Designing a minibinder against a Brevibacterium asparagine synthetase domain-containing protein

Target sequence: MGILDAIHRVSDGEGVEYLKTYYLAEAGFYTGSEFERIGAESGVENRFTAADLYSVQTLAVRVPARAGVAILGEESSDFNGVLGQIPNVALGTLSESEFKKHLGLESKAIELWDLLRRNRPGDSRWGLGPTTTSKIMARKRPHLIPIEDSVVNRVIGLGRGDSWRLWWEAFQAEGDYLEERATKLRDEIGRPELSTLRVFDVMLWMWGKANLPA

Starting binder sequence: SMFDRIEDPRDREIIRELVAEYNADVSDPDAVIDAESIPPGELNDLHDFAVEVGNDAAVRILDRLLLLVPR

Co-folded model of the target and the binder:
Amino acid sequence: MGILDAIHRVSDGEGVEYLKTYYLAEAGFYTGSEFERIGAESGVENRFTAADLYSVQTLAVRVPARAGVAILGEESSDFNGVLGQIPNVALGTLSESEFKKHLGLESKAIELWDLLRRNRPGDSRWGLGPTTTSKIMARKRPHLIPIEDSVVNRVIGLGRGDSWRLWWEAFQAEGDYLEERATKLRDEIGRPELSTLRVFDVMLWMWGKANLPA
Amino acid sequence: SMFDRIEDPRDREIIRELVAEYNADVSDPDAVIDAESIPPGELNDLHDFAVEVGNDAAVRILDRLLLLVPR
């Protein structure tokens, strides 16, 4: 409801202009325009890399060194083992039973979220909140996991909870529209690698910067 | 520093108190935030923490700051 209302509020012309401004900005003002490109040549799908953790920081978050050392070093087999059990598929293609399996309360996606967040009993926080965690997961599963962001959450009228289900419900309601619109936007800016989730993340973020009260 | 963008002294004190609470909650020295020198990359974790603890005044201040940060 809030997601679709926010997307429909952005005209086709505004959407093209927002994406062009973000991805074609002079001097690379929006460092996140490189989020998908950094380290992409390696094609490493089921293992976290240093390029993944660096690319996340182009979206104005920080990955503290202790977390990076753990994810890339002594704990890497735990993180990579869970990552490899999360399907690399588009969120909108999931049936309700598949959504429950892959993104539900007992899913490997929740397990990876909890590892990154340090949410398990006895864990202590290492500085990865929901925003940074969502960006790490979206880097590795860009078609499945929505980026969470405080500006976008204000635009869609949403707190940080239930992002996965609400995006899935948007695709269930208007998936053909969303995919067609995202395809036109990708074509207009020459970025075929962008996920549909990422296209709308940028559109809504740019709308928020222009329209939300300071 | 993003802290320098906070003009109201009362708002500065609100953010100092939030940062102190955040730093007491983390165990890793690499995760602590210097209230007087908040880089833009720390704002999102601090905002997430403010939401978690229900500090609405801090959330409003951080919402304004996050509009200034390109990503």

All structures and effects on binding described here are computed rather than measured, and they may be mistaken.

Mutant 1. The swap D25R changes an aspartate in the binder's first helix that forms a salt bridge with target R125. The mutant ranks worse than the parent sequence, here the starting binder. R25 only grazes R125, and the likely cost is that an attractive charge pair gives way to two positive side chains.

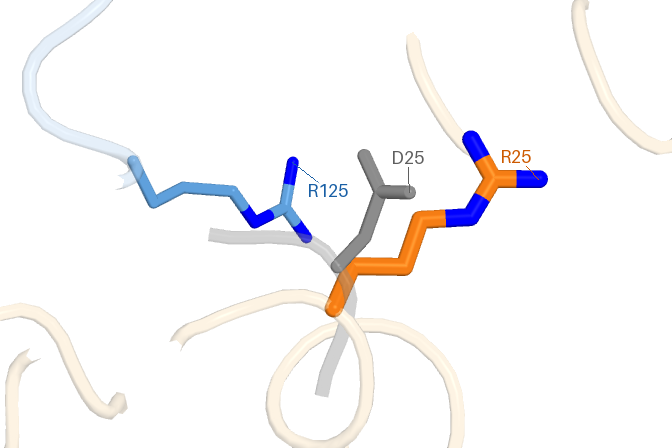
D25R beside target R125, with the old side chain in gray, the new one in orange and target residues in blue. Here and below, any dashes link polar atoms that lie close in one sampled model; the text goes by what most predictions agree on, which may be fewer bonds.

Mutant 2. D63E lengthens an acidic side chain in the binder's third helix that rests against target R154. The ranking is essentially unchanged, so D63 stays. The glutamate keeps the contact and adds a salt bridge to R154. Perhaps the attraction is offset by the cost of holding a more flexible side chain in place.

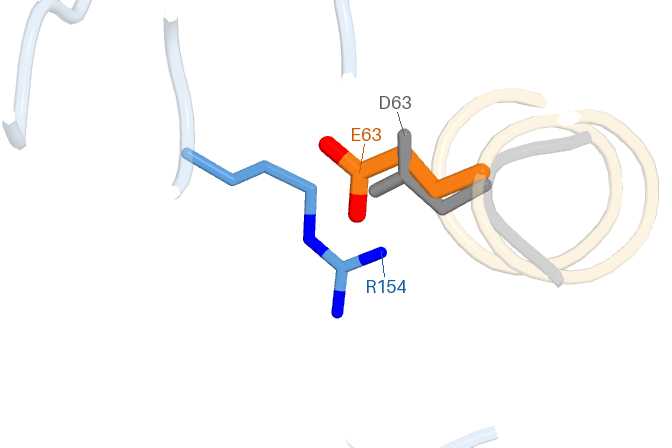
D63E with target R154.

Mutant 3. R71Y replaces the binder's C-terminal arginine, which lies against target L59 and W205, forms salt bridges with D149 and D201, and hydrogen-bonds through its backbone to Y22. Target K135 and R198 place positive charges nearby. The swap is predicted to impair binding severely. Tyrosine keeps the Y22, L59 and W205 contacts and hydrogen-bonds to D201, but both salt bridges vanish, and binder P70 loses target Y30. A neutral ring seems a poor substitute for a cation between two acids.

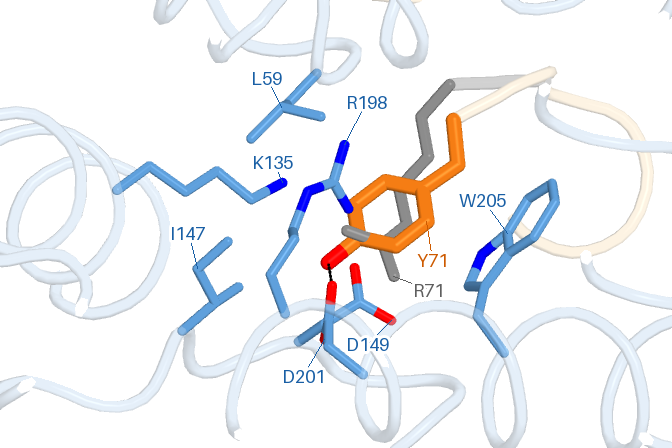
R71Y among target L59, K135, D149, R198, D201 and W205.

Mutant 4. R71D puts a negative charge where the arginine pairs with target D149 and D201. This mutant underperforms in silico by a wide margin. D71 merely brushes target residues such as L59 and W205, and binder P70 again loses Y30, although binder L67 gains contact with target K209. Aspartate is probably both too short for the site and unsuited to its acidic residues.

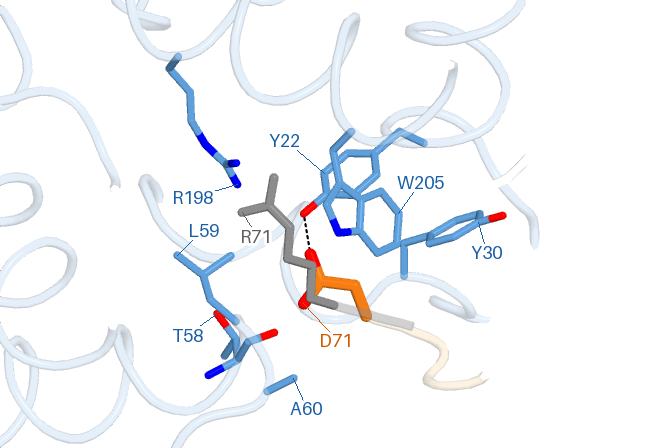
R71D with nearby target residues, including Y22, Y30, L59 and W205.

Mutant 5. R71K keeps the positive charge of the arginine that bridges target D149 and D201. By the score, it is far inferior to the parent sequence. Lysine retains the Y22, L59 and W205 contacts and the D149 salt bridge, but misses D201. Taken together, the three swaps suggest that charge alone is insufficient: arginine's broad guanidinium group engages both acids, as none of these replacements does.

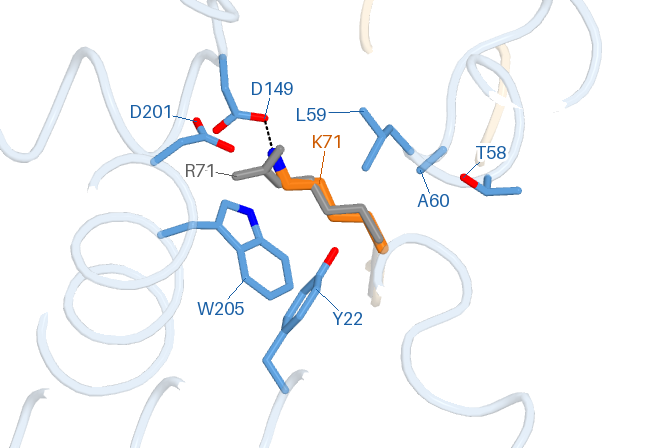
R71K near target Y22, L59, D149, D201 and W205.

Mutant 6. L66H alters a leucine in the binder's third helix that has only glancing contact with target S150 and V151. The mutant ranks much worse. Histidine gains a hydrogen bond to S150, so the interface contacts do not explain the drop. One possibility is that leucine's nonpolar side chain helps support the binder's own fold.

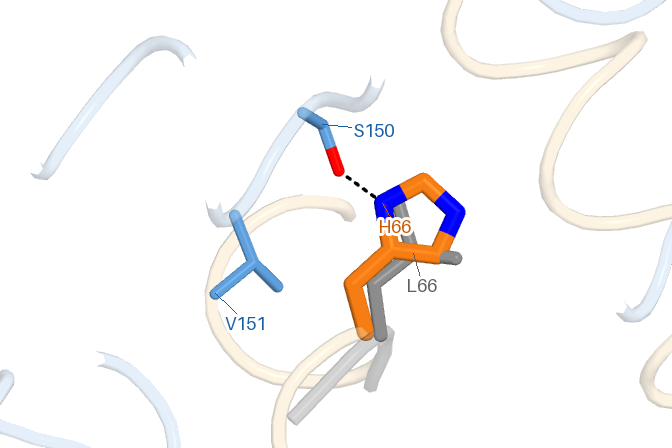
L66H next to target S150 and V151.

Mutant 7. In the binder's second helix, H47L replaces a histidine that sits against target S150. The swap is predicted to impair binding greatly. Leucine only skims S150 and R160, and binder D45 loses its hydrogen bond to the backbone of target G129. New contacts from binder S27 to target R125 and from binder D48 to target G129 do not compensate. The flat, polar ring may fit this surface better than a branched hydrocarbon.

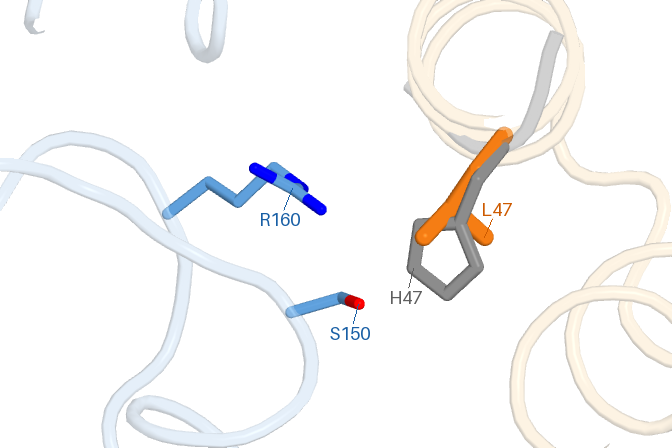
H47L with target S150 and R160.

Mutant 8. V51S makes a small polar residue of a valine in the binder's second helix that scarcely reaches target R160. The mutant performs about as well as the parent sequence in silico, and V51 is retained. Serine has no lasting contact with the target, but there was probably little to lose here.

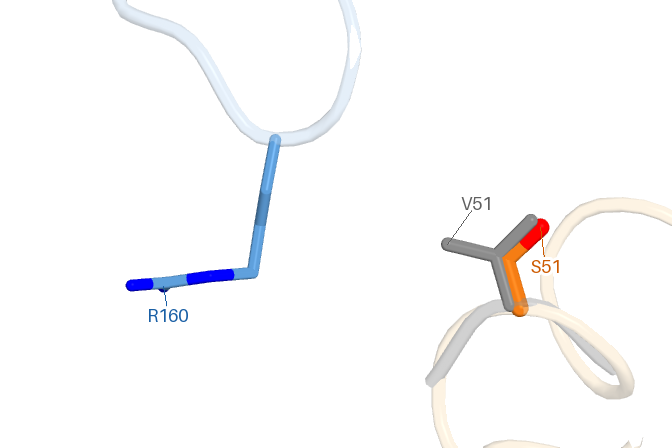
V51S near target R160.

Mutant 9. L66Q returns to the binder leucine that lightly touches target S150 and V151. It ranks worse, though by less than L66H. Glutamine also hydrogen-bonds to S150, while binder D63 gains a salt bridge with target R154 and binder D45 loses its bond to target G129. Both polar replacements make the S150 bond and both fall behind, which suggests that leucine's hydrophobic character is worth more.

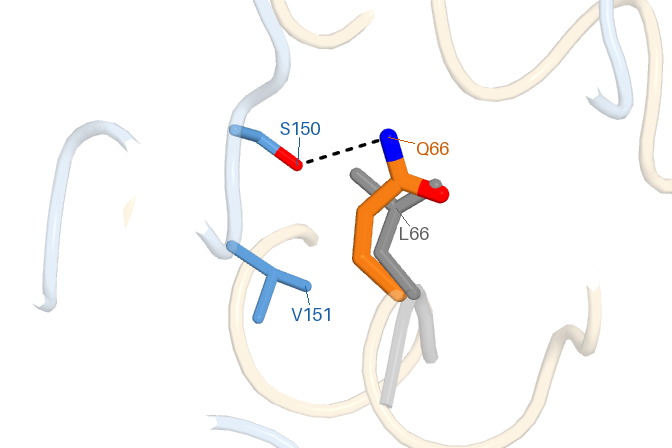
L66Q beside target S150 and V151.

Mutant 10. E52V removes a glutamate in the binder's second helix that forms a salt bridge with target R125. The result is inferior by the score. Valine cannot make that bridge and has just a faint contact with target R160. As with D25R, the likely cause is that R125 loses an acidic partner.

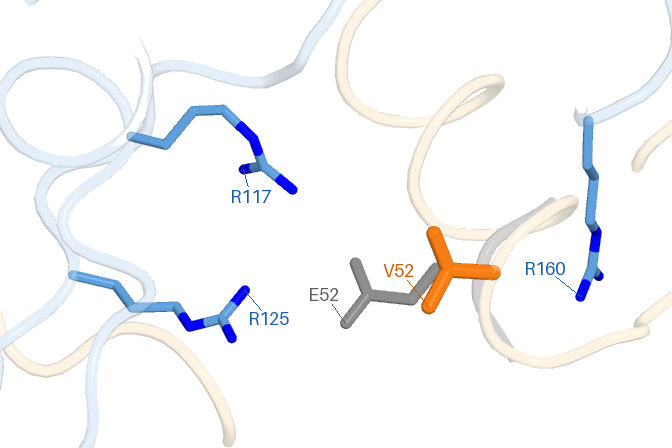
E52V with target R117, R125 and R160.

Mutant 11. D48E extends an aspartate in the binder's second helix that leans on target P130 and hydrogen-bonds to both the backbone and side chain of T131. The mutant underperforms badly in silico. Glutamate keeps P130, loses both T131 bonds and comes close to the target's negative E148. Binder N44 shifts from target A60 and V61 to S150, and binder E52 loses target R125, while binder Y22 gains a backbone bond to it. The extra methylene probably trades well-placed bonds for charge repulsion.

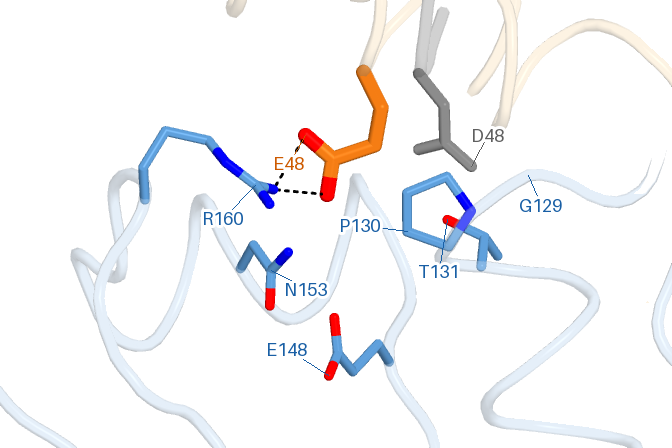
D48E among target G129, P130, T131 and E148.

Mutant 12. D48R reverses the charge of the same aspartate, the partner of target P130 and T131. The mutant ranks about level with the parent sequence and is not carried forward. Arginine also gives up the T131 bonds, and again binder N44 turns toward target S150 and binder E52 loses R125; binder P70 loses target Y30 as well. However, R48 keeps P130, hydrogen-bonds to the backbone of target G159 and brings no negative charge toward E148. The T131 bonds therefore seem replaceable if the new side chain finds another partner and avoids repulsion.

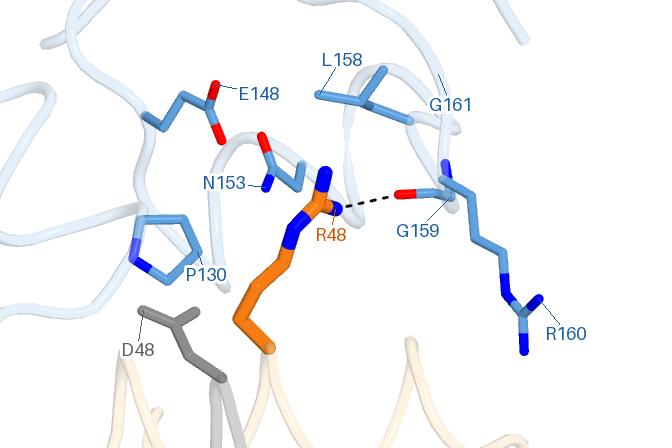
D48R near target P130, E148, G159 and R160.

Mutant 13. N44S shortens an asparagine in the binder's second helix that hydrogen-bonds to the backbone of target A60 and touches V61 and T131. The swap is predicted to improve binding, and this mutant becomes the parent sequence. Serine keeps only the T131 contact, while neighboring binder D45 gains contact with target G127. The smaller side chain may let the helix settle more comfortably against the target, though the contacts alone do not establish this.

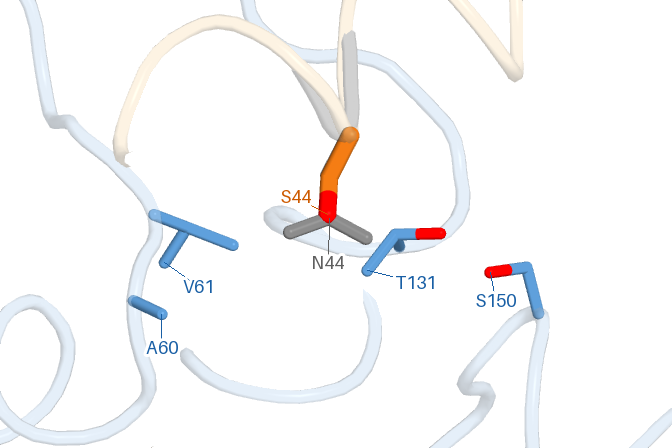
N44S with target A60, V61, T131 and S150.

Mutant 14. V51L, made with S44 in place, enlarges the binder valine that lies just within reach of target R160. The score shows no real difference, so V51 remains. Leucine's contact with R160 is equally marginal; binder D63 gains a backbone hydrogen bond to target R154, and binder D45 loses target G127. With serine also neutral, this side chain appears to matter little.

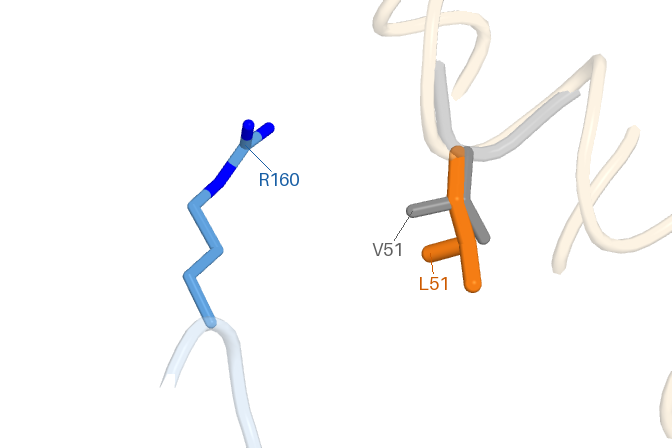
V51L beside target R160.

Mutant 15. D28V replaces an aspartate in the loop after the binder's first helix, where it lies against target R66 without forming a salt bridge. The mutant outperforms the parent sequence in silico and takes its place. Valine contacts both R66 and W126. Binder S27 gains hydrogen bonds to the backbone of target R125, and binder D30 gains one to the backbone of target A65. A nonpolar side chain probably suits the tryptophan ring and the arginine's hydrocarbon stem, helping to seat the whole loop.

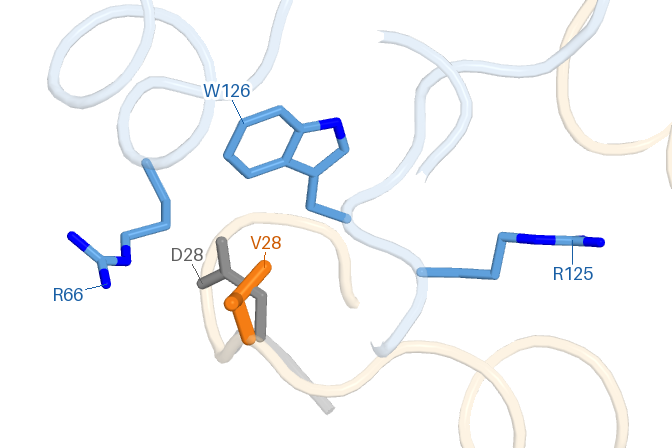
D28V with target R66, R125 and W126.

The best design carries N44S and D28V and ranks better than the starting binder, with a confidently predicted interface.

Final binder sequence: SMFDRIEDPRDREIIRELVAEYNADVSVPDAVIDAESIPPGELSDLHDFAVEVGNDAAVRILDRLLLLVPR

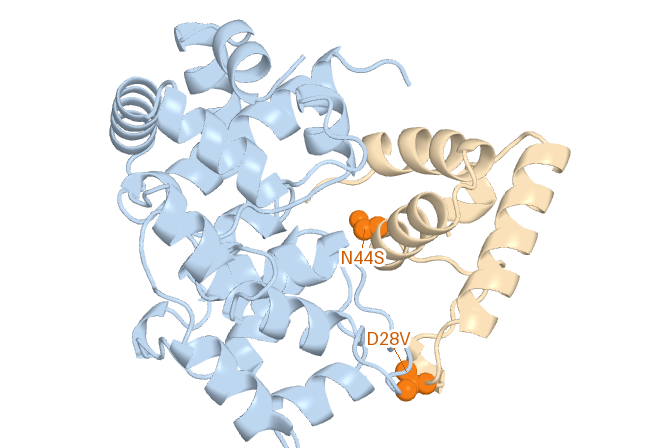
The whole final complex, with the target in pale blue, the binder in pale orange and the side chains that differ from the start as orange spheres.

For this target, the predictions favor arginine at binder position 71, where it spans target D149 and D201 while lying against L59 and W205. They also favor acids at binder positions 25 and 52 to meet target R125, histidine at 47 against target S150, a small serine at 44 by target T131, and a nonpolar valine at 28 against target R66 and W126. Binder position 48 does well with aspartate bonded to target T131 and tolerates arginine, while position 66 prefers leucine despite its slight contact with the target.

Binder position 51 accepts serine, valine or leucine, and 63 accepts either acid. Binder G41 and E42 at target R62, D45 at G129, L67 at V151 and L212, and P70 at F29 and Y30 also form the modelled interface, but no swap tests them.

The predictions argue against replacing binder R71, even with lysine, taking acidic partners from target R125, or using leucine at binder position 47. They also disfavor glutamate at 48, close to target E148, and polar residues at 66, even ones that add a hydrogen bond.